Mutating a minibinder against RsfS

The target is the ribosomal silencing factor RsfS: MAATARAIDLARAAAAAAQDKLATDVMAIDVSDQLALTDVFVIASAESERQVSAVVDAVEERLHELQAKPIRREGQREGRWVLLDFGDIVVHVQHEEDREFYALERLWRDCPPIDLDEA

The starting design is a 72-residue minibinder: ETVLERLRDALQEIKNAKSAEELEKPYGELSALRDELRERVRNGKATPEDIFALKLVNFFRGRVADQIAESR

Co-folded model of the target and the binder:
Amino acid sequence: MAATARAIDLARAAAAAAQDKLATDVMAIDVSDQLALTDVFVIASAESERQVSAVVDAVEERLHELQAKPIRREGQREGRWVLLDFGDIVVHVQHEEDREFYALERLWRDCPPIDLDEA
Amino acid sequence: ETVLERLRDALQEIKNAKSAEELEKPYGELSALRDELRERVRNGKATPEDIFALKLVNFFRGRVADQIAESR
């Protein structure tokens, strides 16, 4: 199965919002073949807890403009890794030090990436 | 079997489920894993992998619970 057009649109918008806040290592992974409950993971890194929070806020604002509101949040109080569940996609914003340590993208490296530069 | 392997196994069962009834088993597996990981955290014995996995387990467990509730 492949991610829906809606999920891809949301993923690209979330990634762009993260990049506008200078997030690094921004990627999107089509997880729809391995997971029944969501289509896309968007992963972004930030250099500080304050920047993680800024990226999270920008992503939520951008996706709200696209009529997507988070169903749940994990990790917001700690500020080093925030998971935003939008249903069709899940956005992970991590402090860059934690990203290398946790290797989140390695768990789904067999899943195809979504091209974030495609217009 | 590692924490992440247990998570992947439960997620595969969720993917293969044909009904909300079939989600109950992997939901229980995620709940057991969550409880084990929370105990490690409380005892100061959680590895970074355990902390990472706990966040994912909480997320997936919540989505499965919602799906089960929607079917009733």

All structures and binding effects here come from a computer model's assessment of the interface, not from measurements.

The first variant carries the binder mutations F52V + R63H, both in helix 3. F52 rests against the target's W81, Y102, L104 and L107, while R63 forms a salt bridge with target D85 and hydrogen bonds to the backbone of L37 and G87. Predicted affinity is about the same, so the starting design remains the current lead. Valine still reaches W81 and Y102, and histidine hydrogen-bonds to D85, which may preserve enough of each role.

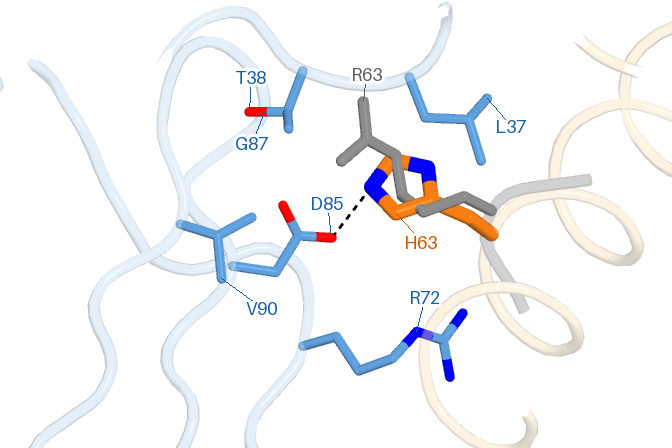
R63H near target L37, D85 and G87, with the old side chain gray, the new one orange and target residues blue. The close-ups each come from a single predicted structure, whose polar contacts are dashed; the discussion ignores those that don't recur across predictions.

Next is K15R + L56Y. K15, in helix 1, touches target Q34 and hydrogen-bonds to the backbone of D33, and L56, in helix 3, contacts target W108. Computed binding hardly moves. R15 adds a salt bridge to D33, and Y56 settles among target F41, W81, L83 and L104, hydrogen-bonding to H92. Extra contacts evidently need not bring a gain.

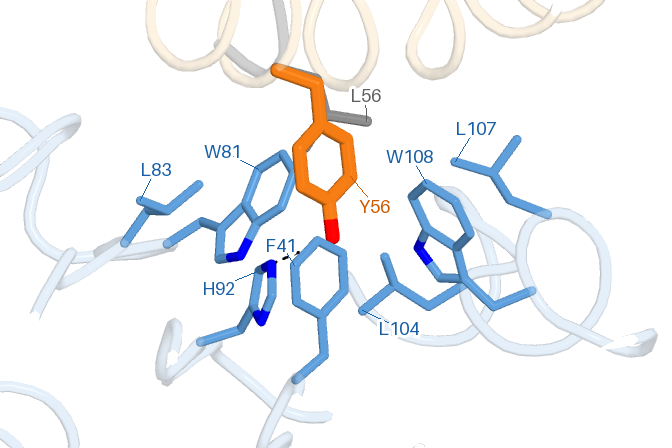
L56Y with target F41, W81, H92 and W108.

I14V shortens a helix 1 side chain that leans on target L37. The predicted effect is neutral. Valine keeps that contact, so the missing methyl group seems dispensable.

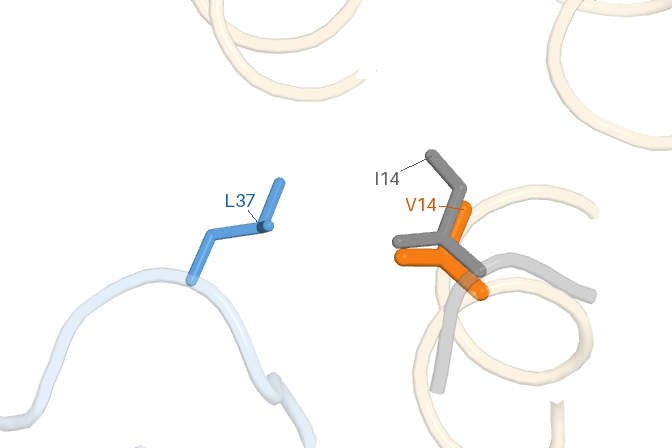
I14V beside target L37.

F52H + R63G replaces the phenylalanine facing target W81 and Y102 and the arginine paired with target D85. The combination is predicted to impair binding. The model cannot place this binder reliably, leaving no contacts to interpret. A polar ring may suit the hydrophobic patch poorly, and glycine both removes the charge and tends to destabilize helices.

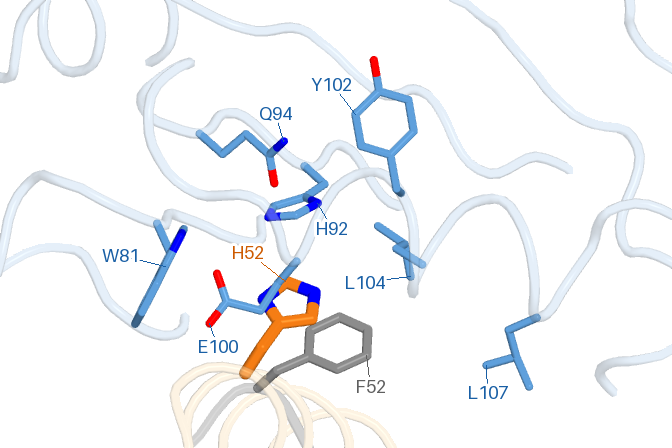
F52H with target W81, Y102, L104 and L107.

K55R changes a helix 3 lysine lying against target W81. Predicted affinity stays level. Arginine adds a salt bridge to target E78 and a hydrogen bond to the W81 backbone, but these may do little more than replace interactions with water.

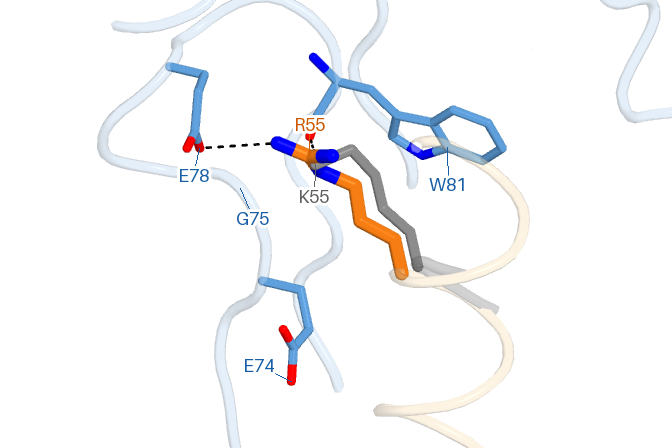
K55R near target E74, G75, E78 and W81.

L4N + K15R alters helix 1, where L4 touches target L107 and K15 meets target D33 and Q34. Computed binding is essentially unchanged. N4 only grazes L107, while R15 keeps the lysine's partners, suggesting that the leucine contributes little.

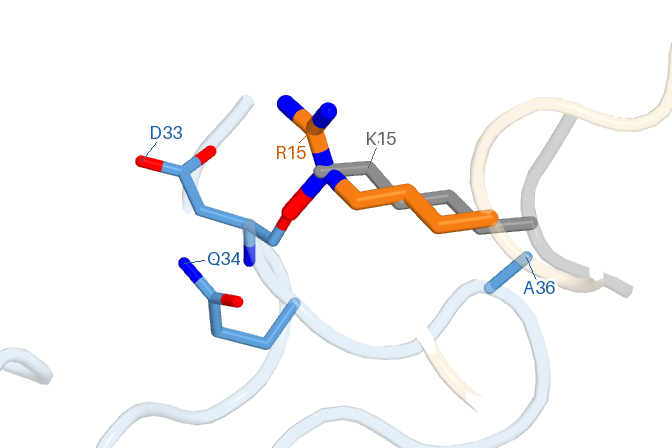
K15R with target D33, Q34 and A36.

L11T + L56V shrinks the leucines that contact target L35 and W108, respectively. There is no clear predicted effect. T11 still meets L35, whereas V56 merely brushes target L104. Neither position appears to need leucine's full bulk here.

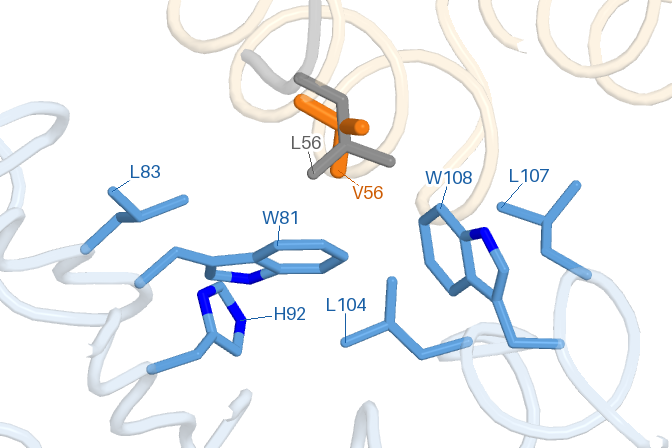
L56V among target W81, L83, L104 and W108.

In R8K + F59L, the helix 1 arginine has no consistent target partner, and the helix 3 phenylalanine lies on the target's strand residues L83, D85 and V90. Predicted affinity is higher, and this variant becomes the current lead. K8 touches target L107 and hydrogen-bonds to its backbone, L59 retains L83 and D85, and binder E49 gains a salt bridge to target R106. The new polar contacts or an easier fit for leucine could be responsible.

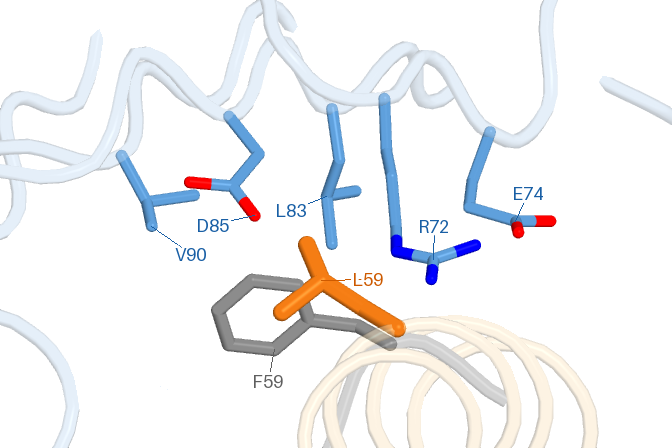
F59L with target L83, D85 and V90.

E49R + L56K puts positive charges in place of the helix 3 glutamate paired with target R106 and the leucine touching target L83 and W108. Computed binding goes down sharply, and no dependable binding arrangement emerges. R49 may repel R106, and K56 would bring a charge into largely hydrophobic surroundings, unlike the tyrosine and valine tolerated earlier.

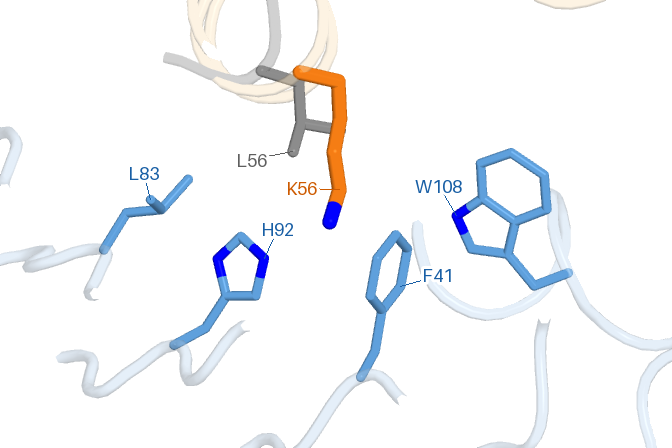
L56K with target F41, L83, H92 and W108.

F52I + K55R changes neighbors of target W81. In the current lead, F52 also touches target A103 and L104, and K55 touches target L83. The pair is predicted to improve binding, and both mutations are carried forward. I52 meets W81 and target Y102, which binder P48 and I51 now contact too. R55 forms a salt bridge with target E74 and bonds to the W81 backbone, while the recent K8 and E49 contacts disappear. Since K55R alone was neutral in the starting design, better packing around Y102 is a plausible cause, though the mutations may cooperate.

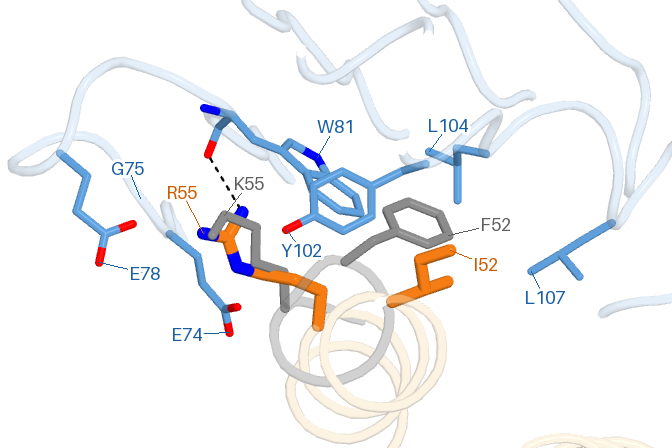
F52I + K55R with target E74, W81, Y102 and L104.

F60Y adds a hydroxyl to a helix 3 ring that sits against the target's loop residues L35 and T38. Predicted affinity is much higher, making this the current lead. Y60 hydrogen-bonds to T38 and rests on target L37. Binder L11 also reaches L37, and binder K8 hydrogen-bonds to target Q34. The hydroxyl probably anchors the ring to a polar partner while preserving hydrophobic contact with the loop.

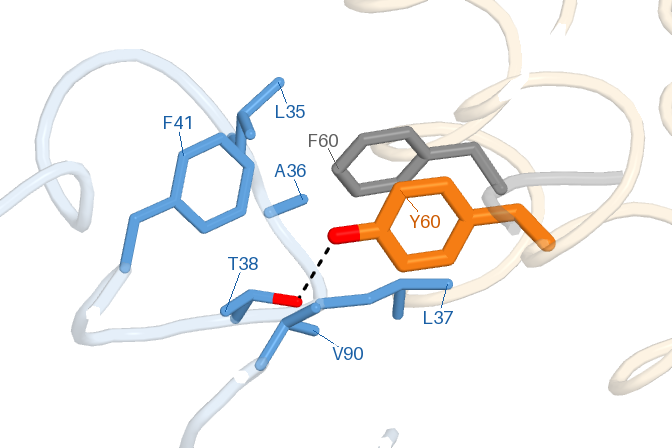
F60Y beside target L35, L37 and T38.

N58Y + Y60F enlarges a helix 3 residue that skims target E74 and removes the hydroxyl bonded to target T38. The predicted effect is strongly negative. Y58 still only skims E74, while F60 returns to target L35 and T38 without the hydrogen bond, and binder K8 and L11 lose their new contacts. This mirrors the previous variant and points to the hydroxyl, although Y58 may contribute.

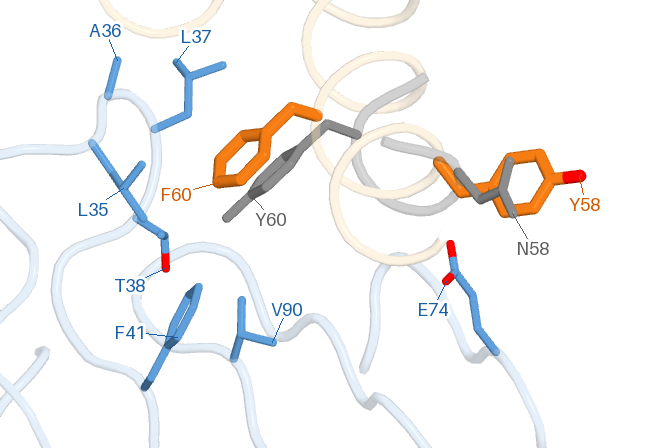
N58Y + Y60F with target L35, L37, T38 and E74.

I52W + R63Y introduces large aromatics. I52 nestles among target W81, Y102, L104 and L107, and R63 links target D85 with the backbone of L37 and G87. Computed binding drops steeply. W52 loses Y102, and Y63 touches L37 without any of arginine's polar bonds. Either loss could account for the decline.

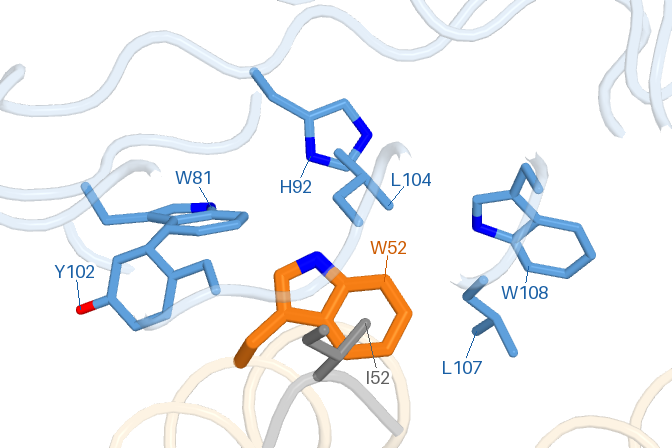
I52W among target W81, Y102, L104 and L107.

E36D + I52H combines a helix 2 position that has no stable target contact with the isoleucine in that same hydrophobic patch. Predicted affinity is far lower. D36 stays out of the interface, while H52 gains a hydrogen bond to target W108 but loses Y102. Location makes histidine the likelier cause.

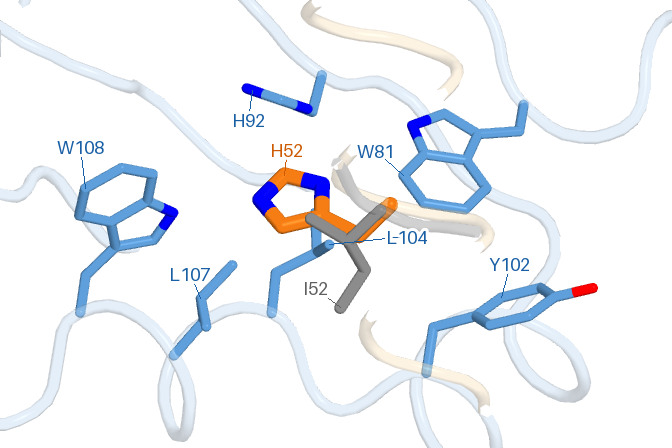
I52H with target W81, Y102 and W108.

L11I + R63D changes the leucine against target L35 and L37 and the arginine paired with target D85. It is predicted to impair binding severely. I11 stays on the loop, at target A36 and L37, but D63 loses the backbone hydrogen bonds and puts a negative charge near D85. Trading attraction for repulsion probably explains much of the result.

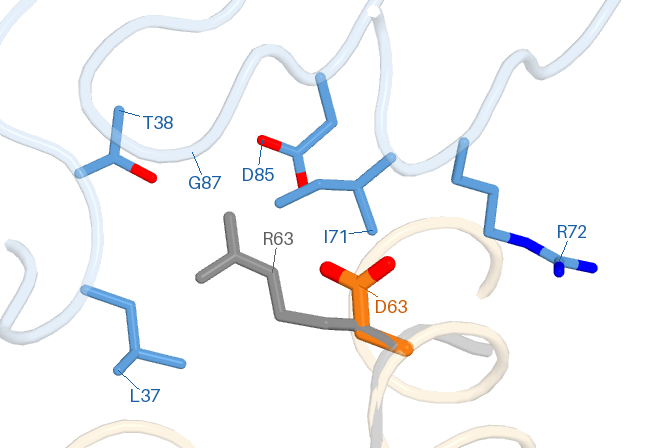
R63D near target L37, R72, D85 and G87.

I52H now appears alone, replacing the isoleucine that contacts target W81, Y102, L104 and L107. Computed binding goes down a long way. Histidine again bonds to target W108 and loses Y102, so it needs no help from E36D to do harm. The hydrogen bond apparently cannot repay the lost nonpolar fit.

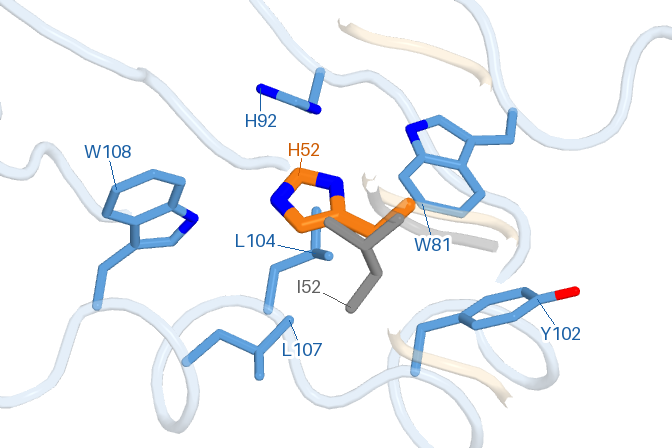
I52H among target W81, Y102, L104, L107 and W108.

Q12R + I52F replaces a helix 1 glutamine touching target A36 and restores the original phenylalanine in the patch around target W81 and Y102. The predicted effect is large and negative. R12 makes only glancing contact with A36. F52 meets target W81, H92, L104 and W108 but not Y102, which binder P48 and I51 also lose. The larger ring may disrupt the packing that isoleucine allows.

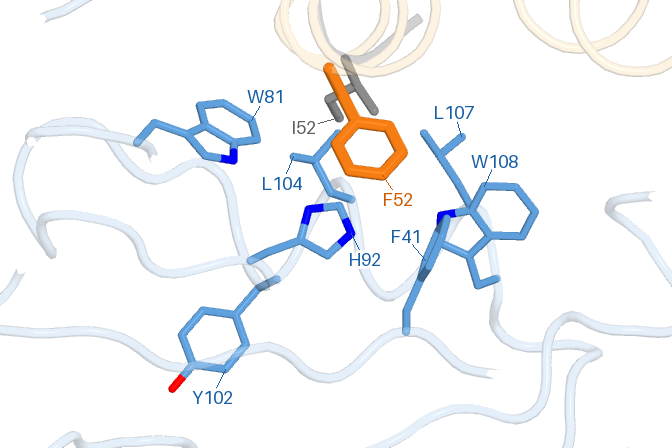
I52F with target W81, H92, Y102, L104 and W108.

Q12R + R55K makes the same change beside target A36 and replaces the arginine that lies on target W81 and L83 and bonds to the backbone of E74 and W81. Predicted affinity is little changed, and the current lead stays. R12 again grazes A36, and K55 keeps the packing without the hydrogen bonds. Those bonds therefore look optional, and I52F becomes the likelier cause of the previous drop.

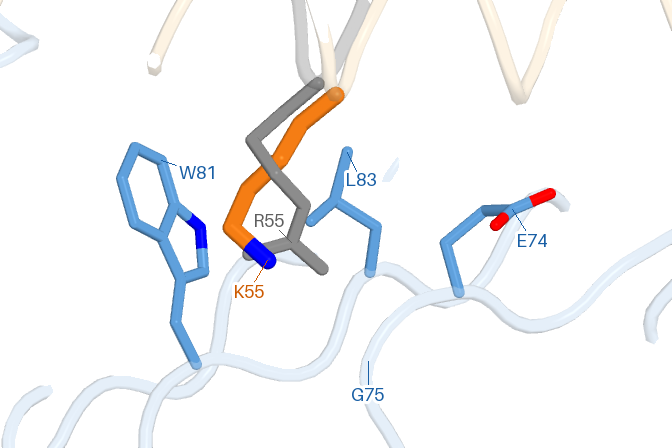
R55K near target E74, G75, W81 and L83.

The best design overall carries R8K + F52I + K55R + F59L + F60Y, with a confidently modelled interface and much higher predicted affinity than the start: ETVLERLKDALQEIKNAKSAEELEKPYGELSALRDELRERVRNGKATPEDIIALRLVNLYRGRVADQIAESR

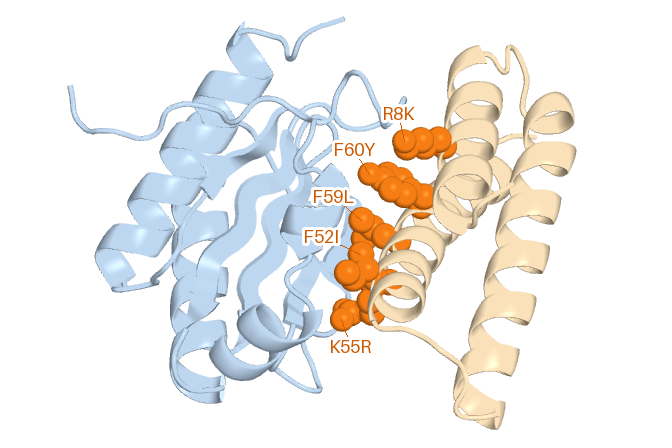
The final complex, with the target pale blue, the binder pale orange and side chains that differ from the start as orange spheres.

Against RsfS, the predictions favor an interface carried by binder helix 3, with helix 1 supporting it along the target's Q34 to L37 loop. The clearest preference is for tyrosine at binder position 60, which can rest on target L37 while hydrogen-bonding to T38. Position 52 favors a compact hydrophobic side chain such as isoleucine, fitting among target W81, Y102, L104 and L107. Position 63 appears to need a partner for target D85: arginine serves, and histidine is tolerated in one paired variant.

Elsewhere on the binder, leucine at 59 and lysine at 8 are favored as a pair, position 55 accepts lysine or arginine, and position 56 tolerates uncharged side chains of several sizes. The predictions argue against histidine at 52 and against removing the hydroxyl at 60. Less directly, since the evidence comes from paired mutations, they also discourage bulky aromatics at 52, glycine, tyrosine or aspartate at 63, and positive charges at 49 and 56 together.